The target was a nucleotidyltransferase domain-containing protein from a Deltaproteobacteria bacterium.

Target sequence: MIHPSVQNYLSKIKAVLQNNKVRKAYLFGSVCTENFTDKSDIDIIINFQEGLDPLTRGDLWWNVYFSLEYMLKHTIDVLTENSLDNPYLKKELERTMQEIL

Starting minibinder sequence: DEEYLEASLRLNARKYERAKARGSERGKEKAPPVLVRTAVEAGASPEEVESLLERFADRLGDPEARRFARDALDEFLASQ

Folding the sequences together gives this model.
């Protein structure tokens, strides 16, 4: 499940991601639980299209960050694809992760 | 490529200033790690990464930027 206050923005979130060359994305953490509040971070993992140079990926990452922060009025924690393999996040990802793109 | 690394430095310094202007502590904190990631992906040596973070801190000139740069450097060196 995705908390209703964020679910309502899902189409706009997807548009931001697609406009910034993101090919896959996942929400996880409190935004995917009943414990989500106005003060919670929104945790998102993004995978960019292949073949982008590092400077371009950095700039697109910032565009996603600032666009989502402005849209959602929460602190956004934007993680990259290698976070799917992070053992310190694995249990939370297994419990909460929702593919959105 | 020194020009490429300099462009990355300028990009991330500008994003830090944008985050600072918005009152975004998390955005400020993210600028040095993004600088590190971009540099490493472009083939920067550990010495070049350290130099970039030092120049980032010097360019911004505030204690908070220096702290975030130091934290990012410590994390990077621990991963080597």
């Amino acid at each position: 499940m995705i908390h209703p206050s964020v679910q309502n923005y899902l189409s706009k979130i997807k548009a931001v991601l697609q406009n910034n060359k993101v090919r896959k994305a996942y929400l996880f953490g409190s935004v995917c639980t009943e414990n989500f509040t106005d003060k919670s971070d929104i945790d998102i993992i993004i995978n960019f299209q292949e073949g982008l140079d590092p400077l371009t990926r950095g700039d697109l990452w910032w565009n996603v960050y600032f666009s989502l922060e402005y849209m959602l009025k929460h602190t956004i924690d934007v993680l990259t694809e290698n976070s799917l393999d992070n053992p310190y996040l694995k249990k939370e990802l297994e419990r909460t992760m929702q593919e959105i793109l | 490529d020194e020009e490429y690394l300099e462009a990355s430095l300028r990009l991330n310094a500008r994003k830090y200033e944008r985050a600072k202007a918005r009152g975004s502590e998390r955005g400020k904190e993210k600028a040095p790690p993004v600088l590190v990631r971009t540099a490493v992906e472009a083939g920067a040596s550990p010495e070049e990464v350290e130099s970039l973070l030092e120049r980032f801190a010097d360019r911004l000139g505030d204690p908070e930027a220096r702290r975030f740069a130091r934290d990012a450097l410590d994390e990077f060196l621990a991963s080597q």

All structures and binding effects described here were predicted by computer, and none was measured.

## Step 1: Y4R

Y4R, in the binder's first helix, was predicted to bind more weakly than the starting design, which remained the template for further edits. Y4 had rested against target L55 and hydrogen-bonded to its backbone and to target D53. The variant could not be placed reliably on the target. Although arginine can pair with aspartate, it probably could not replace a ring that supplied both packing and a well-placed hydroxyl.

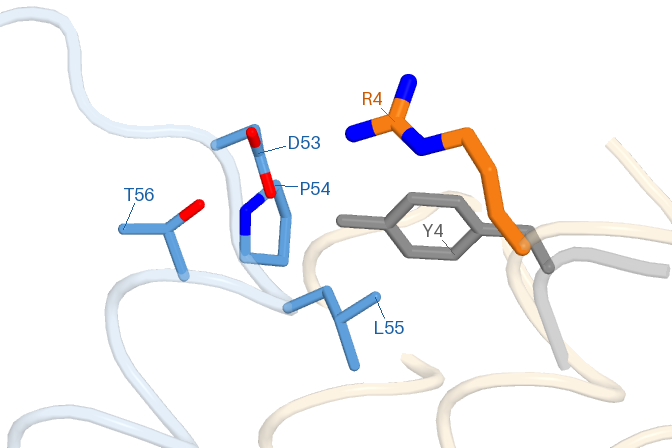
Y4R beside target D53, P54 and L55, with the old side chain in gray, the new one in orange and target residues in blue. Each close-up shows one of several predicted models, with close polar atoms joined by dashes; the discussion ignores those that don't recur across predictions.

## Step 2: R37K

Predicted binding weakened with R37K, in the second helix, and the edit was dropped. R37 had lain against target W61, whereas the variant's position was uncertain. Lysine keeps the positive charge but lacks the flat guanidinium group, which may have suited the tryptophan ring better.

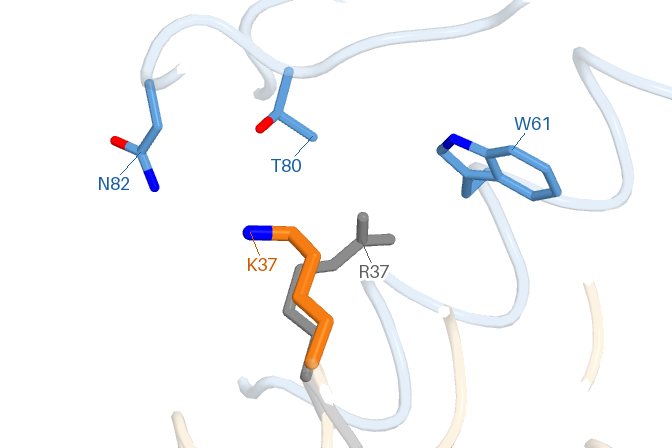
R37K with target W61, T80 and N82.

## Step 3: E41Q

The E41Q variant was predicted to bind much more weakly and was set aside. Binder E41, in the second helix, had touched target P54 and formed a salt bridge with target R57. No dependable bound structure emerged for the variant. Because glutamine is nearly the same shape as glutamate, the missing negative charge was the likely cause.

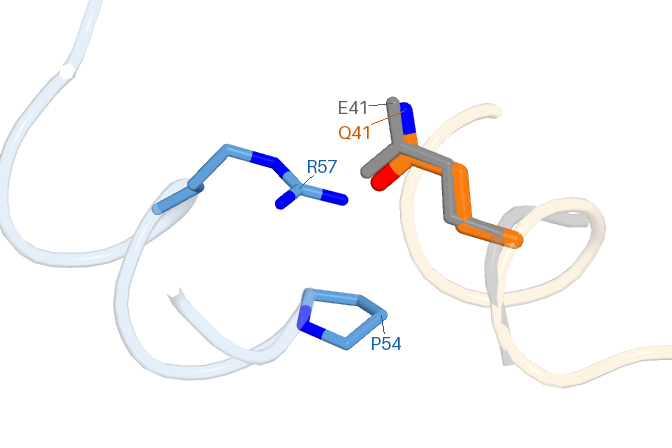
E41Q overlaid on the template's pose, near target P54 and R57.

## Step 4: R37F

With R37F, the design was predicted to bind more weakly, so R37 stayed. Phenylalanine might in principle stack on target W61, which the arginine had contacted, but the model settled on no clear arrangement. Together with R37K, this suggested that neither charge nor flatness alone could stand in for arginine.

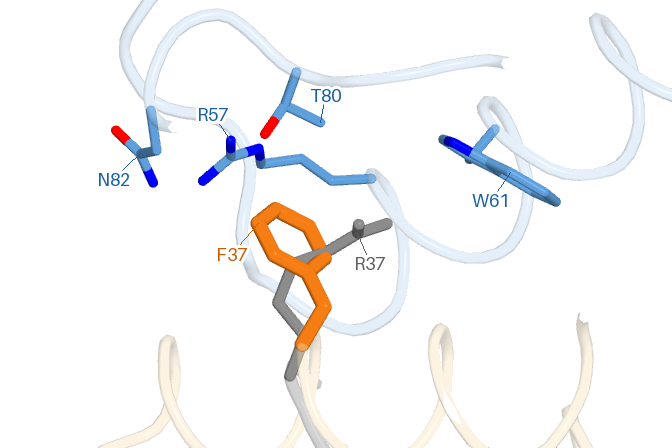
R37F among target R57, W61, T80 and N82.

## Step 5: K15R

K15R brought a large drop in predicted binding and was rejected. From the first helix, K15 had formed a salt bridge with target D59 while lying against target W62 and F66. The variant's contacts could not be established. Arginine preserves the charge, so its longer, broader end probably fitted poorly where the slender lysine had served both acid and rings.

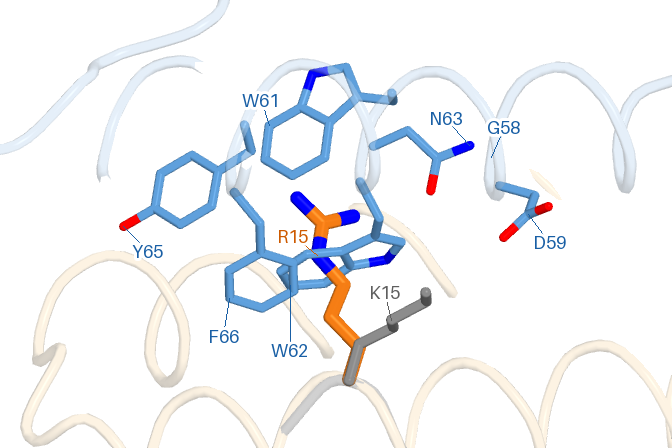
K15R overlaid on the template's pose, near target D59, W62 and F66.

## Step 6: V34I

The template was also kept over V34I, which was predicted to bind more weakly. V34, in the second helix, had nestled against target W61 and W62. Isoleucine is similarly hydrophobic but one carbon larger. Crowding against the tryptophans was a plausible explanation, though the modelled complex was too uncertain to confirm it.

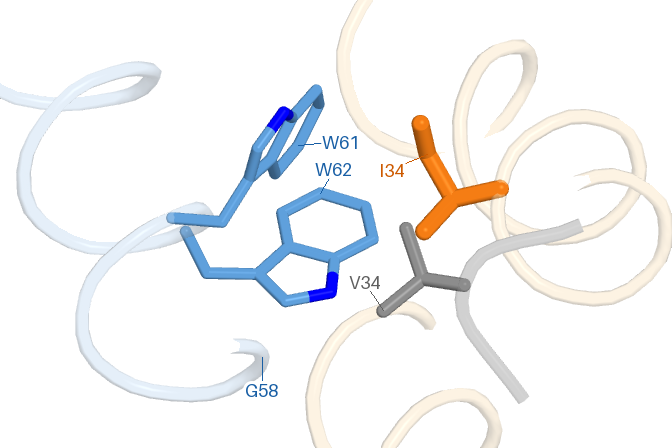
V34I with target G58, W61 and W62.

## Step 7: A31E

Much weaker binding was predicted for A31E, and it was discarded. The methyl group of A31, in the second helix, had sat against target W62, and the variant had no well-defined placement. Glutamate probably brought too much bulk to this close contact, along with a charge that is costly to bury.

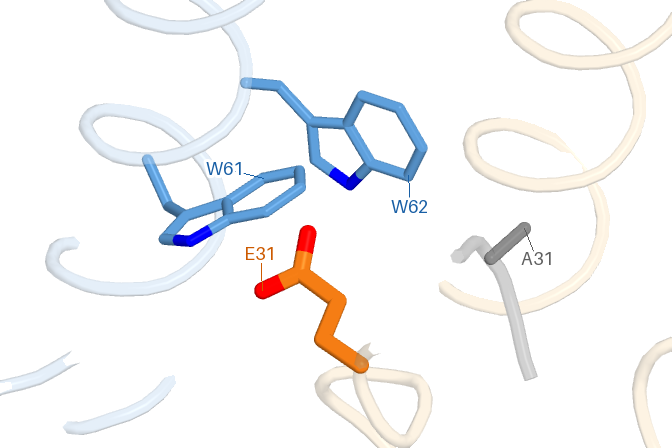
A31E overlaid on the template's pose, near target W61 and W62.

## Step 8: R18P

R18P was predicted to bind far more weakly and went no further. R18 had leaned on target F66 from the first helix. Proline lacks the backbone NH needed for helical hydrogen bonding, so it may have distorted the helix that also presented K15 and A19 to F66. The resulting complex could not be modelled with confidence.

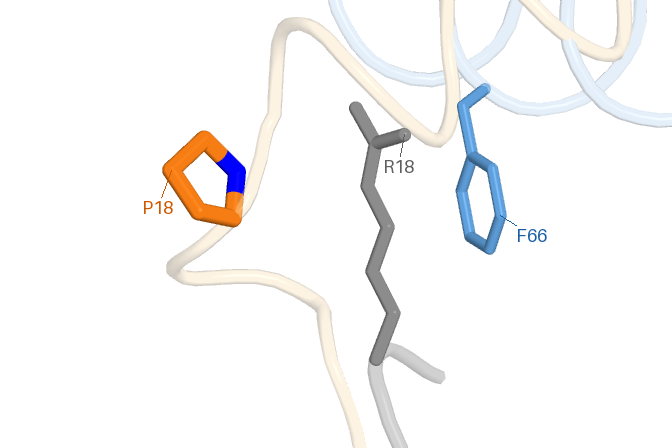
R18P overlaid on the template's pose, beside target F66.

## Step 9: S24F

The S24F edit sharply weakened predicted binding, leaving the template unchanged. S24, in the loop between the first two helices, had hydrogen-bonded to target E69. The variant's binding mode was unresolved, but phenylalanine has no hydroxyl to offer the carboxylate, and its large ring may also have disturbed the loop.

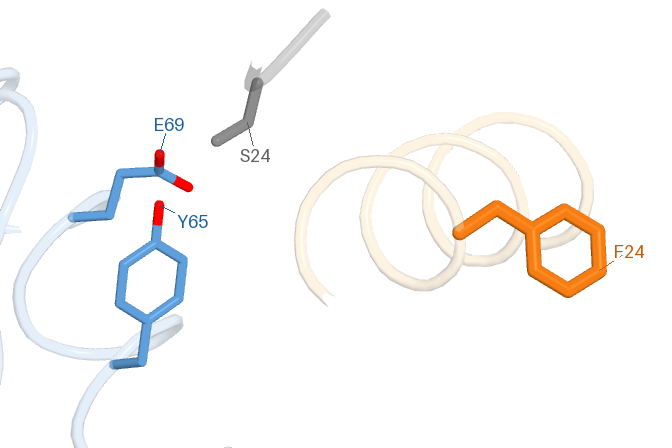
S24F overlaid on the template's pose, near target Y65 and E69.

## Step 10: S24L

S24L was likewise predicted to bind much more weakly, and serine was retained. Leucine could not supply the hydrogen bond to target E69 either, and again no trustworthy complex was obtained. The two substitutions pointed to a need for a small polar residue, without separating the effect of size from that of polarity.

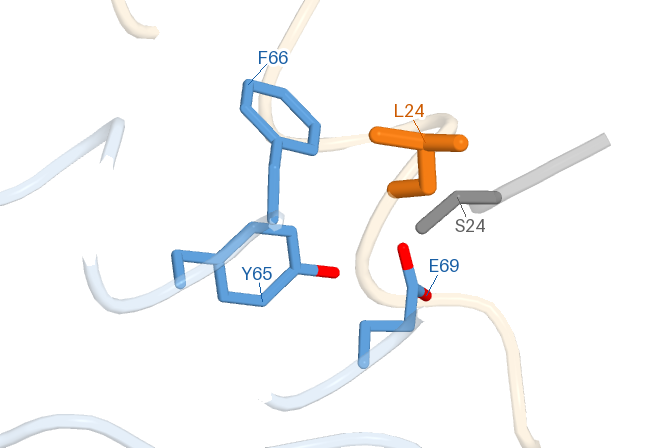
S24L with target Y65, F66 and E69.

## Step 11: E41D

For E41D, the prediction was much weaker binding, and the edit was abandoned. Aspartate keeps the charge that binder E41 had presented to target R57, but is one methylene shorter and offers less surface to target P54. Although the variant's contacts were unknown, this result and E41Q implied that the position needed both charge and reach.

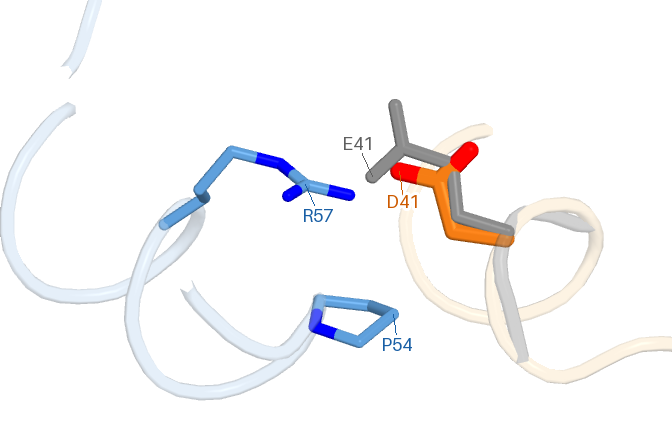
E41D overlaid on the template's pose, near target P54 and R57.

## Step 12: R26L

The design carrying R26L was predicted to bind far more weakly and was not kept. R26, early in the second helix, had formed a salt bridge with target D41 and rested on target T75. The variant found no convincing position. Leucine offers nonpolar surface, but probably lacked the length and charge that suited this site.

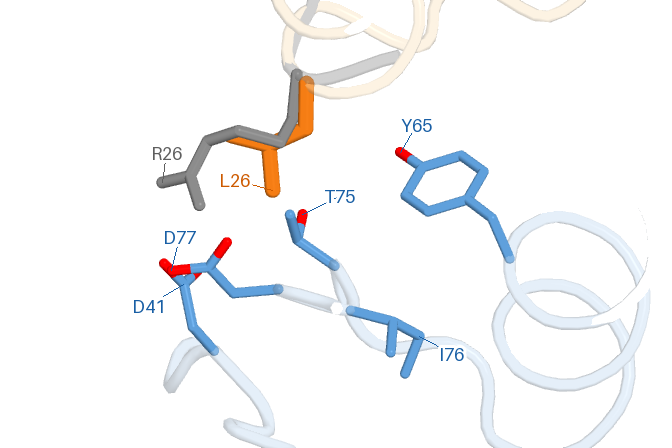
R26L overlaid on the template's pose, near target D41, Y65 and T75.

## Step 13: R26Y

R26Y also caused a large predicted loss of binding, so arginine remained. Tyrosine is longer than leucine and can donate a hydrogen bond, but it is rigid and uncharged, and its placement near target D41 and T75 was uncertain. Both results were consistent with a preference for a flexible, positive side chain.

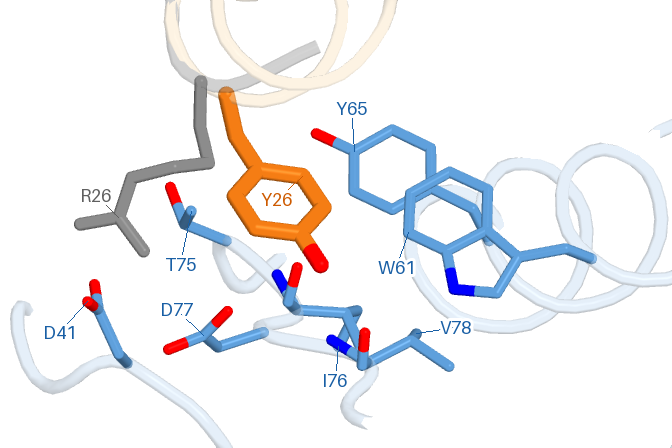
R26Y overlaid on the template's pose, near target D41, Y65, T75 and D77.

## Step 14: T38W

T38W was predicted to bind more weakly and was passed over. T38, in the second helix, had made contact with target P54. Tryptophan often packs well on proline, but a space that suited threonine was probably too small for it. No reliable structure was available to show a clash.

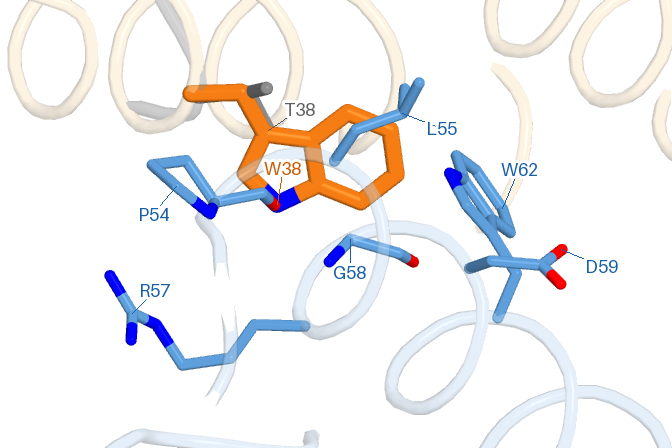
T38W overlaid on the template's pose, near target P54, R57 and G58.

## Step 15: R14S

With R14S, the design was predicted to bind much more tightly, and it became the new template. Neither arginine nor serine at this first-helix position made a consistent contact with the target, so the contacts did not explain the gain. Removing a long, charged side chain might have acted indirectly on the binder's shape or charge balance.

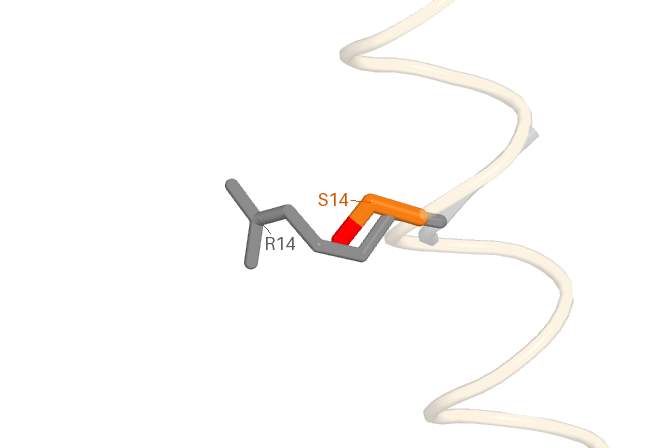
R14S, with no target residue close enough to be drawn.

## Step 16: N12H

Added to the R14S template, N12H was predicted to bind more tightly and was carried forward. N12, in the first helix, had hydrogen-bonded to target W62. Histidine preserved that bond and also packed against target G58, where the lack of a side chain plausibly left room for a ring.

Elsewhere, binder S24 gained a hydrogen bond to target Y65, binder R26 came to rest on Y65, and binder E41 gained a hydrogen bond to target N82. Binder V34 lost contact with W62. The benefit may therefore have included a small resettling of the interface.

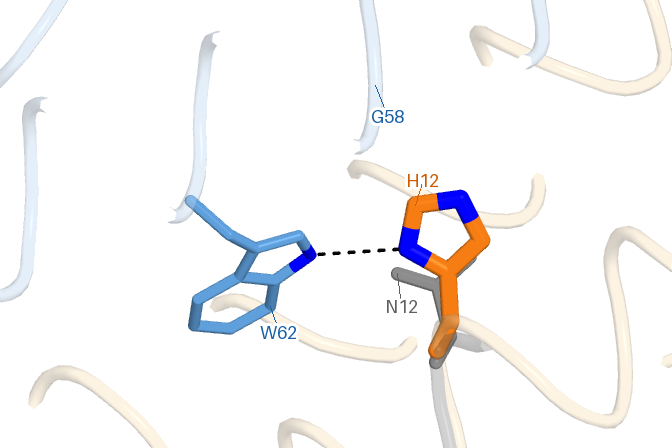
N12H beside target G58 and W62.

## Step 17: R18Q

Tighter binding was predicted for R18Q, which joined R14S and N12H in the template. Glutamine lay against target F66, as arginine had. Binder Y4 gained contact with target P54 and binder L11 with target G58, while the recent contacts of S24 and R26 with target Y65 disappeared.

The F66 contact evidently did not require a positive charge. Unlike proline, glutamine suits a helix, and its shorter side chain may have let this one sit closer to the target.

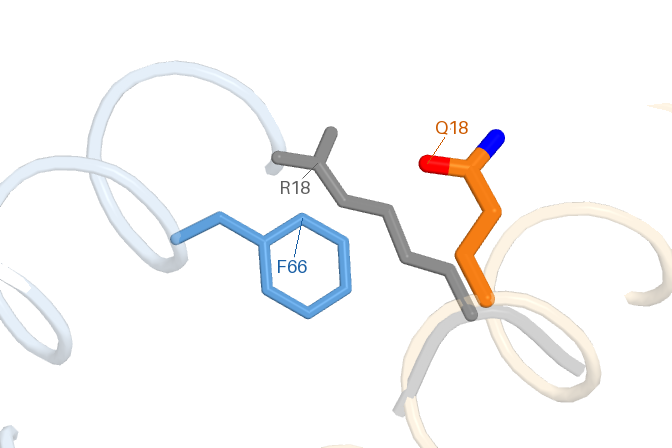
R18Q beside target F66.

## Step 18: E50R

E50R was predicted to bind about as tightly as the template and was not adopted. Position 50, in the binder's third helix, had no lasting target contact with either residue. Its separation from the interface probably explained why reversing the charge mattered so little.

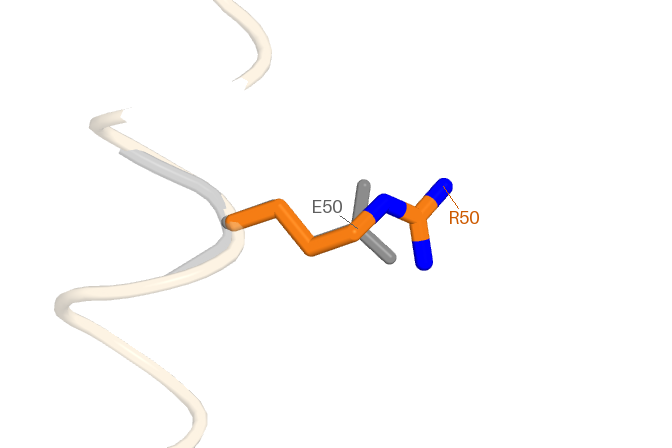
E50R, with no target residue close enough to be drawn.

## Step 19: R10D

Predicted binding was essentially unchanged by R10D, and the template stood. Neither residue at this first-helix position engaged the target consistently. This edit removed an arginine, as R14S had, so the earlier gain was unlikely to have come simply from lowering the binder's positive charge.

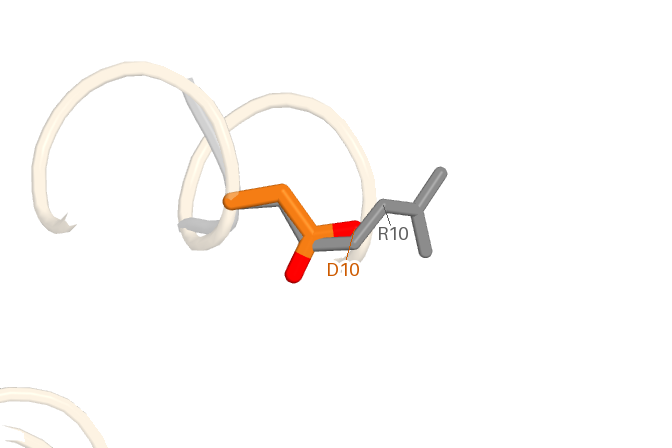
R10D, with no target residue close enough to be drawn.

## What the predictions favored

The best design combined R14S, N12H and R18Q. It had a confidently modelled interface and was predicted to bind much more tightly than the starting design.

Final sequence: DEEYLEASLRLHASKYEQAKARGSERGKEKAPPVLVRTAVEAGASPEEVESLLERFADRLGDPEARRFARDALDEFLASQ

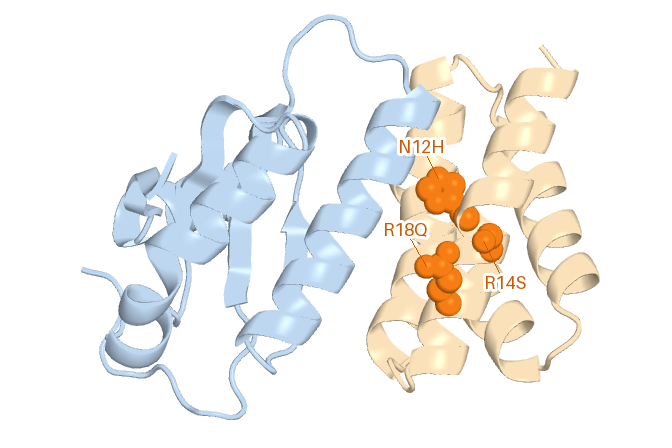
The final complex, with the target in pale blue, the binder in pale orange and side chains that differ from the start as orange spheres.

The predictions favored two binder helices covering the target helix that runs from P54 to E69. On the first, these were an aromatic hydrogen-bonding residue, Y4, at target D53, P54 and L55; hydrophobic L11 at L55, G58 and D59; and a compact polar ring, H12, at G58 and W62. Slender, positive K15 bridged to target D59 beside W62 and F66, while binder Q18, A19 and R22 covered F66. In the loop, small, polar S24 bonded to target E69.

On the second helix, small side chains were favored: A31 against target W62, V34 against W61, and T38 and A42 against P54. Binder E41 needed glutamate's length and charge, apparently to reach target R57. Binder K30 paired with target D77 and touched W61, and the backbone of binder G27 bonded to target Y65, though neither position was varied. Arginine remained the best residue tried at binder positions 26 and 37, even though the final model showed R26 only against target T75 and no steady contact for R37. Away from direct contact, serine was strongly favored over arginine at position 14.

The predictions argued against added bulk at binder positions 24, 31, 34 and 38, uncharged replacements at 26 and 41, and proline at 18. Even the conservative swaps K15R, R37K and E41D weakened predicted binding, suggesting that this target called for the right length and shape as well as the right charge.